The target is the flagellar protein FliT from Pseudomonas.

Target sequence: MDTSVQHIEETRLALTEALDRSDWDRIGDLDQLCRRQVEDALVASAGQEEALRTQLEMLMDVYRQLTKACIDAREEVASELVALQKASHGAKVYQLFG

Starting nanobody, numbered sequentially along the chain: QVQLVESGGGLVQAGGSLRLSCAASGRTFSINVMGWFRQAPGKEREFVAAINLALGFTYYADSVKGRFTISRDNAKNTVYLQMNSLKPEDTAVYYCAATDNPLGWFPPQFIDYWGQGTQVTVSS

A model of the two together, with the target as the first chain:
Amino acid sequence: MDTSVQHIEETRLALTEALDRSDWDRIGDLDQLCRRQVEDALVASAGQEEALRTQLEMLMDVYRQLTKACIDAREEVASELVALQKASHGAKVYQLFG
Amino acid sequence: QVQLVESGGGLVQAGGSLRLSCAASGRTFSINVMGWFRQAPGKEREFVAAINLALGFTYYADSVKGRFTISRDNAKNTVYLQMNSLKPEDTAVYYCAATDNPLGWFPPQFIDYWGQGTQVTVSS
Repeated sequence: MDTSVQHIEETRLALTEALDRSDWDRIGDLDQLCRRQVEDALVASAGQEEALRTQLEMLMDVYRQLTKACIDAREEVASELVALQKASHGAKVYQLFG
Repeated sequence: QVQLVESGGGLVQAGGSLRLSCAASGRTFSINVMGWFRQAPGKEREFVAAINLALGFTYYADSVKGRFTISRDNAKNTVYLQMNSLKPEDTAVYYCAATDNPLGWFPPQFIDYWGQGTQVTVSS
């Protein structure tokens, strides 16, 4: 098996785990790693094109889940920020969305 | 449909700086990633930088890391490319790019919309 495709699979699973824990710092680190792994795999994809396509499709689905989770969290935080603004203490919320 | 309009290109001496802007208009709700590619004469279009609009994640080609910074206006569908420490090798037409593909920061085949390009020329 080509190790580049295996690395993408490992990172995809780690992203899913990190999302389950809402660990956005780790998601950010995994995202940077994932981008490099995809680049490397595209360069080295001879003979593994179908396996790579499958992993990329699964990876795109994970990123759609990350996007939805981020949007949902923003909507919840926006509601809390309005309440906190009435109490004059909204600055801490911005650390979550950096 | 989405329209991308670049601005900010021009002629600058080596070591100088430029700031490119790209404004997106139209049906922008479908855009997940915006970024920049560049093409020098006789060469293939190459990735420069991208930002995931929802997640805020940024990506850079190795040749520009530490010198270029991509950012977005929180209230607008506008991205900026701050280019510092410019080199003659950065001379190219710079194209704004946008896609709904969350992995659209590379390769260019994932890009749904392209701008018309803005020329950046770095003289020695």

All structures and binding changes here come from computer prediction, not laboratory measurement.

## Variant 1

What happens when the nanobody changes from T to H at position 58 and W to L at position 105?

It underperforms in silico, so the starting design remains the baseline. In CDR2, H58 keeps the backbone hydrogen bond to target Q32. In CDR3, W105 rests against target R35 and V38, but L105 reaches only V38. Losing a broad ring beside arginine is the likelier cost.

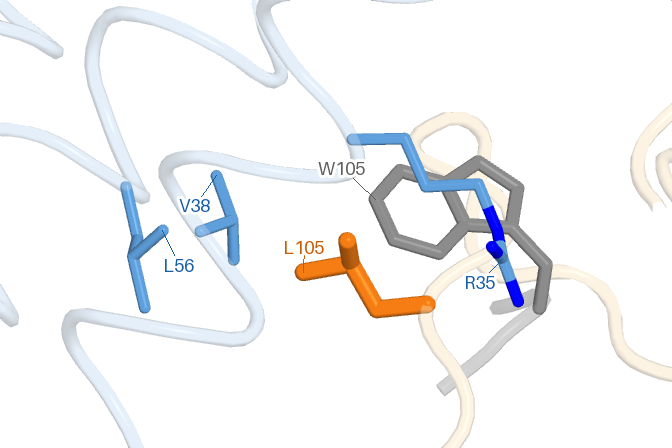
W to L at position 105 is shown near target R35, V38 and L56, with the old side chain gray, the new one orange and target residues blue. Dashes in these pictures mark polar contacts in a single prediction; the text follows the consensus of the predictions, so the two can differ.

## Variant 2

How do A to V at position 54 and Y to H at position 59 fare?

The pair ranks higher and becomes the baseline. V54 trades alanine's backbone hydrogen bond to target R74 for contact with target T67, C70 and I71. H59 retains tyrosine's hydrogen bond to target D31 and its contact with R35, while adding Q32. A compact polar ring may suit this polar patch, though either change could be responsible.

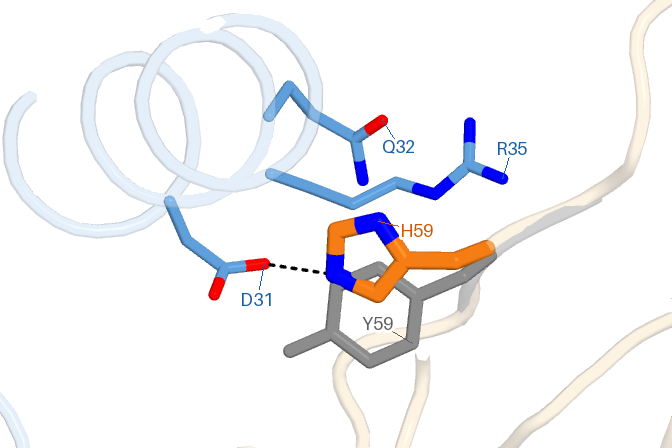
Y to H at position 59, with target D31, Q32 and R35.

## Variant 3

What follows from T to P at position 58 and L to R at position 103?

A large predicted loss follows, with no reliable binding arrangement. Proline lacks a backbone NH and could disturb the bond to target Q32. Arginine brings charge where L103 nestles against target L59, M60 and Y63, a hydrophobic surface.

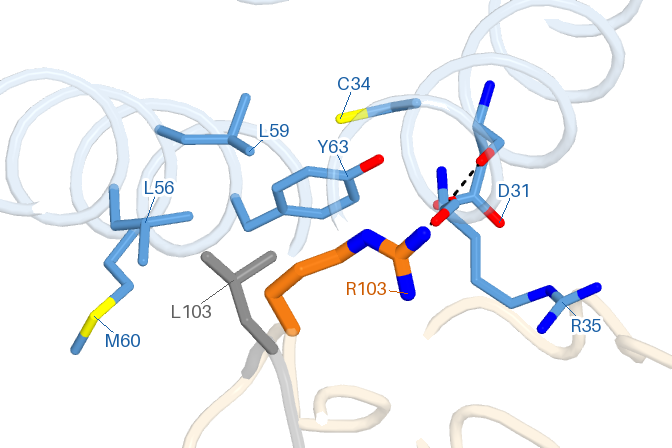
L to R at position 103, with target residues including L59, M60 and Y63.

## Variant 4

What about H to Q at position 59 with F to L at position 110?

This variant ranks far lower, and its placement is uncertain. Glutamine can hydrogen-bond but lacks the ring that lies against target D31, Q32 and R35. F110 only grazes target L56, so any cost there might involve supporting CDR3.

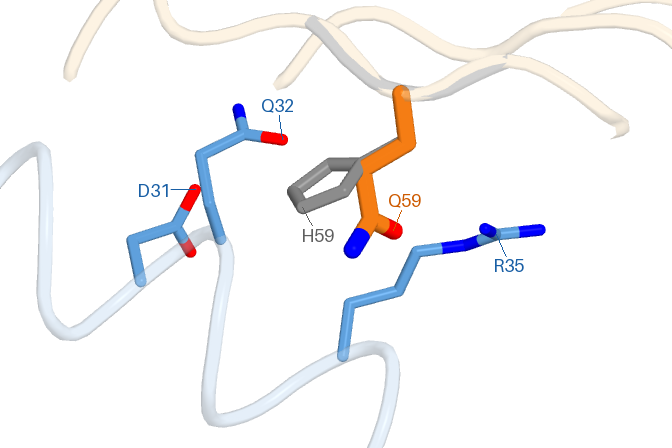
H to Q at position 59, overlaid on the earlier pose, with target D31, Q32 and R35.

## Variant 5

How does the design respond to F to I at position 57 and T to D at position 58?

It underperforms badly in silico and has no dependable pose. F57 covers target I27, G28 and D31, where glycine leaves room for a flat ring that branched isoleucine may imitate poorly. D58, replacing the residue bonded to target Q32, could also bring negative charge too near D31.

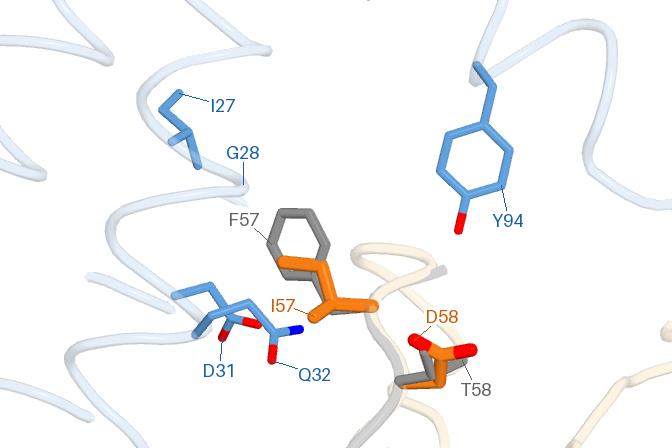
F to I at position 57 and T to D at position 58, overlaid on the earlier pose, with target I27, G28, D31 and Q32.

## Variant 6

Where do V to A at position 54 and F to E at position 106 leave the design?

They leave it ranked far lower, without a trustworthy pose. Alanine offers target T67, C70 and I71 less surface, but the starting design accommodates it. Suspicion falls more on glutamate, which replaces a ring touching target E39 and L42 with a charge that E39 would repel.

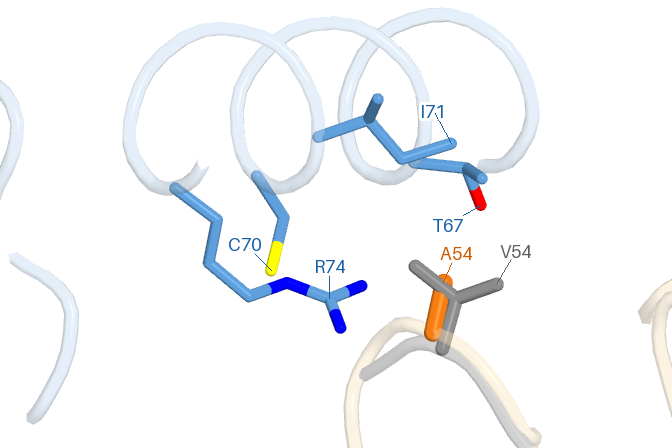
V to A at position 54, with target T67, C70, I71 and R74.

## Variant 7

What is the effect of F to L at position 57 and F to D at position 110?

The predicted loss is large, and the nanobody docks differently. L57 meets target R35 and V38 instead of I27, G28 and D31, while D110 has no steady partner in place of the light touch on target L56. Either ring may help hold the original orientation.

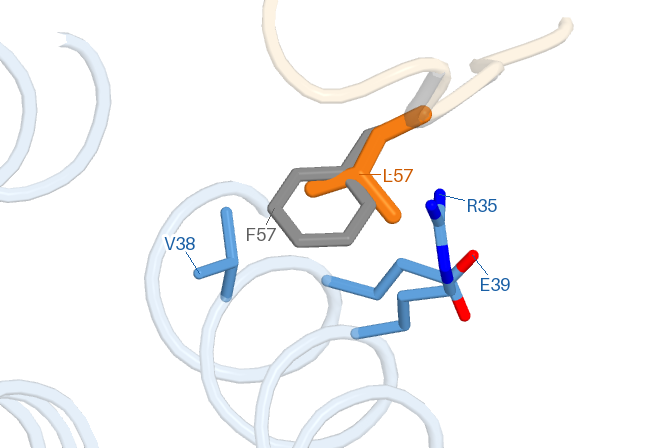
F to L at position 57, with the old binder overlaid on the new pose beside target R35, V38 and E39.

## Variant 8

How do L to W at position 55 and F to Y at position 106 compare with the baseline?

They rank much lower and yield no convincing complex. L55 fits among target W24, L66 and C70, a hydrophobic site that tryptophan may overfill. Tyrosine adds a hydroxyl to the ring beside target E39 and L42, with unknown effect.

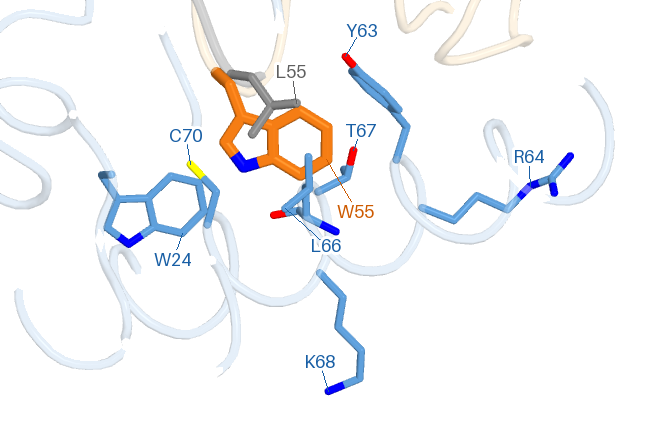
L to W at position 55, overlaid on the earlier pose, with target residues including W24, L66 and C70.

## Variant 9

What comes of P to L at position 102 and F to L at position 110?

The variant is predicted to bind much more weakly, with its position unresolved. P102 sits against target M60 and Y63, and leucine, though hydrophobic, cannot restrain the loop as proline does. L110, near target L56, also features in variant 4 and remains a suspect.

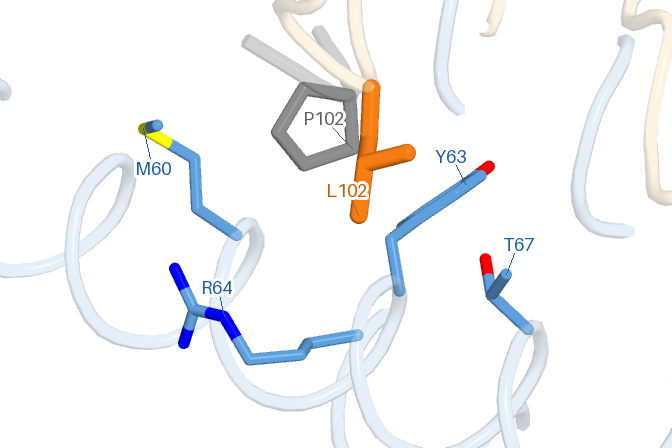
P to L at position 102, with target M60, Y63, R64 and T67.

## Variant 10

What do H to S at position 59 and W to Q at position 105 do?

They bring a steep predicted loss and no settled pose. Both outgoing rings touch target R35. Serine may be too short to bond with target D31, and glutamine offers target V38 little hydrophobic surface.

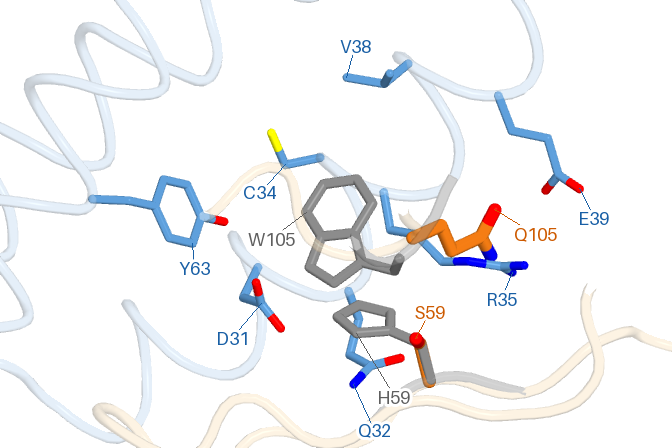
H to S at position 59 and W to Q at position 105, overlaid on the earlier pose, with target residues including D31, R35 and V38.

## Variant 11

How does pairing L to A at position 55 with G to D at position 56 turn out?

It ranks far below the baseline, with no credible docking. Alanine probably underfills the site formed by target W24, L66 and C70. G56 has no lasting target contact, but its flexibility may help CDR2 turn.

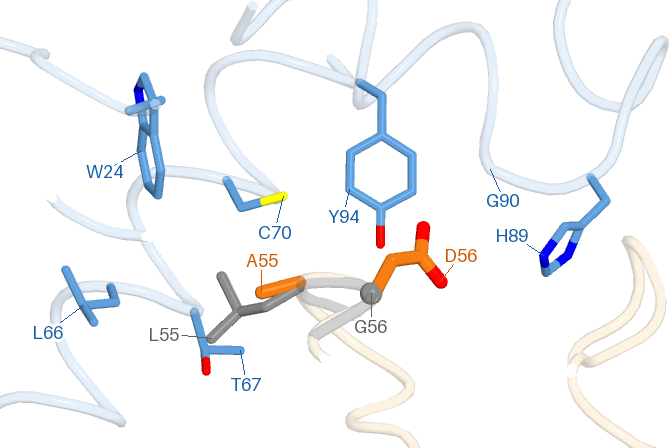
L to A at position 55 and G to D at position 56, overlaid on the earlier pose, with target residues including W24, L66 and C70.

## Variant 12

And L to N at position 55 with H to K at position 59?

These underperform heavily in silico, leaving the pose in doubt. Asparagine approaches leucine's size but is polar, a likely mismatch for target W24, L66 and C70. Lysine could pair with target D31, yet faces repulsion from neighboring R35.

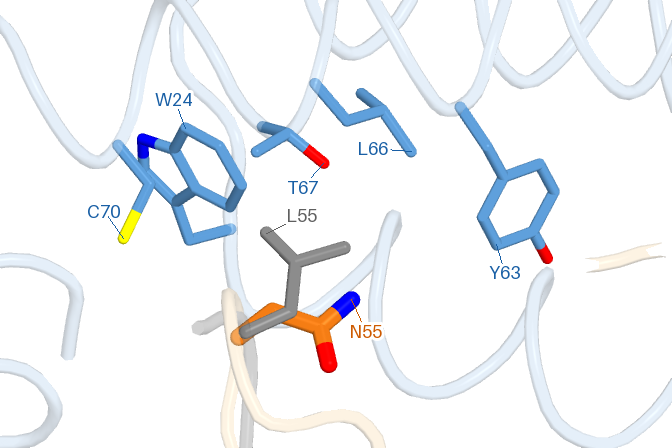
L to N at position 55, overlaid on the earlier pose, with target residues including W24, L66 and C70.

## Variant 13

What results from L to W at position 103 and W to Q at position 105?

The variant ranks much lower and adopts another pose. Position 103 leaves target L59, M60 and Y63 for L42, S45, E49 and L52. Q105 merely brushes target L42, with the R35 and V38 contacts gone. Extra bulk at one anchor and a missing ring at the other may dislodge CDR3.

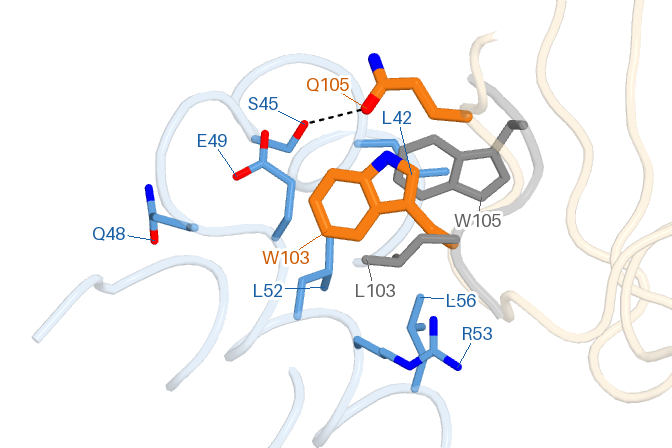
L to W at position 103 and W to Q at position 105, with the old binder overlaid on the new pose near target L42, S45, E49 and L52.

## Variant 14

How do V to P at position 54 and H to Y at position 59 perform?

They give a predicted loss. P54 keeps target T67 but loses C70 and I71. Y59 still bonds to target D31 and touches R35, but gives up Q32. This fits a preference for histidine, although proline could share the blame.

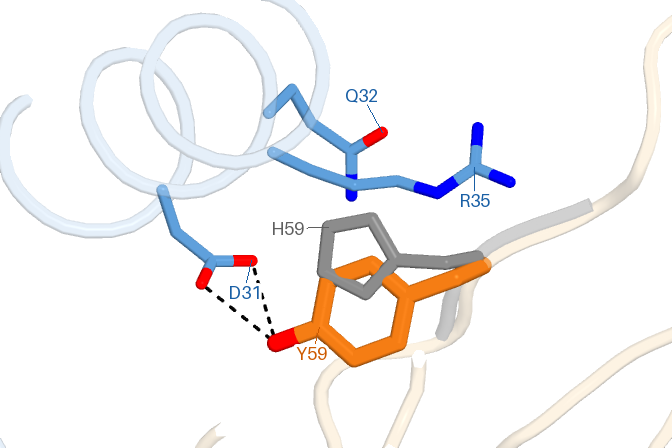
H to Y at position 59, with target D31, Q32 and R35.

## Variant 15

What happens with F to K at position 57 and F to Y at position 106?

The ranking falls sharply, and no clear pose emerges. Lysine might attract target D31 but offers I27 and G28 no flat face. Y106, beside target E39 and L42, recurs from variant 8, so it cannot be cleared.

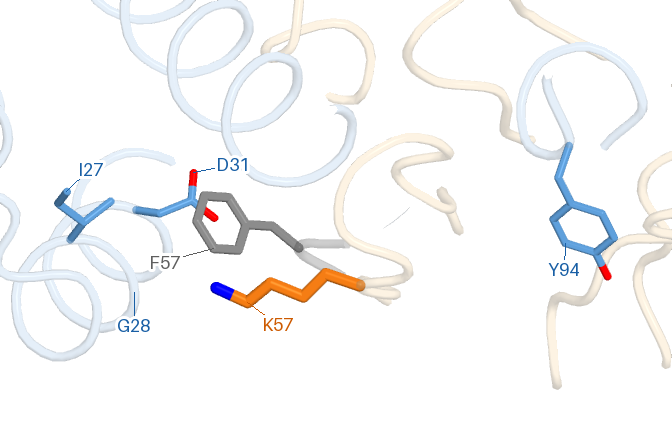
F to K at position 57, with target I27, G28, D31 and Y94.

## Variant 16

What is the outcome of V to A at position 54 and N to K at position 101?

This variant outperforms the baseline in silico and replaces it. A54 only skims target T67, C70 and R74, where valine sat firmly against T67, C70 and I71. K101 lies against target M60, which asparagine hardly reached, plausibly using its long hydrocarbon stem.

CDR3 also resettles: P102 exchanges target Y63 for R64, P108 gains target L42, and F106 leaves target E39 and L42. Lysine is the likelier source of the gain, though it is not tested alone.

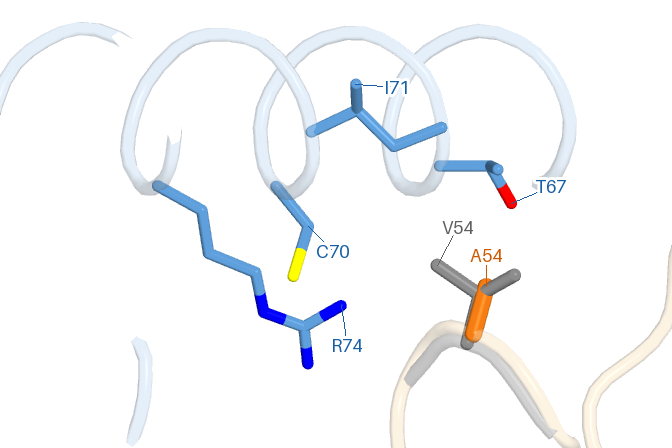
V to A at position 54, with target T67, C70, I71 and R74.

## Variant 17

How do H to Y at position 59 and P to R at position 107 fare?

They rank far lower, with no reliable pose. The change at 59 removes a histidine that now hydrogen-bonds to both target D31 and R35. P107 has no steady target contact, so contacts cannot explain its part, but proline may shape CDR3.

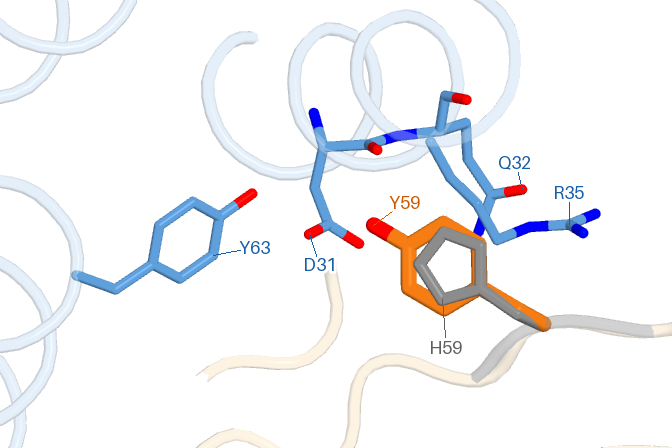
H to Y at position 59, overlaid on the earlier pose, with target D31, Q32, R35 and Y63.

## What the predictions favor

Variant 16 is the best design, ranking far above the start with a confidently predicted interface. It differs from the start only by H59 and K101.

Final sequence: QVQLVESGGGLVQAGGSLRLSCAASGRTFSINVMGWFRQAPGKEREFVAAINLALGFTHYADSVKGRFTISRDNAKNTVYLQMNSLKPEDTAVYYCAATDKPLGWFPPQFIDYWGQGTQVTVSS

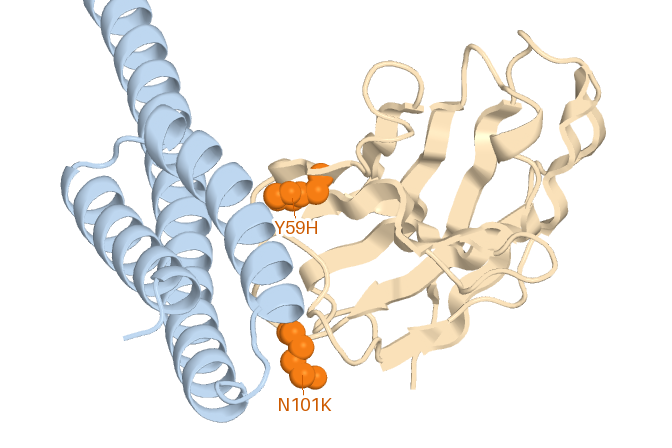
The final complex shows the target in pale blue, the binder in pale orange and side chains differing from the start as orange spheres.

Because changes come in pairs, individual preferences are inferences. In CDR2, the predictions favor a medium hydrophobic residue, L55, against target W24, L66 and C70, and a flat ring, F57, over target I27 and G28. T58 supplies a backbone bond to target Q32, and H59 a compact polar ring bonding to target D31 and R35. Position 54 accommodates alanine or valine.

In CDR3, they favor long K101, rigid P102 and hydrophobic L103 around target M60. W105 spreads a broad ring across target C34, R35, V38 and Y63, while P108 meets target L42 and L56.

They argue against resizing the leucines at 55 and 103 or making them polar, removing the rings at 57, 59 and 105, and placing acids near target D31 or E39. Even G56, F106, P107 and F110, with little or no final contact, are best left alone, since every variant altering them ranks far lower.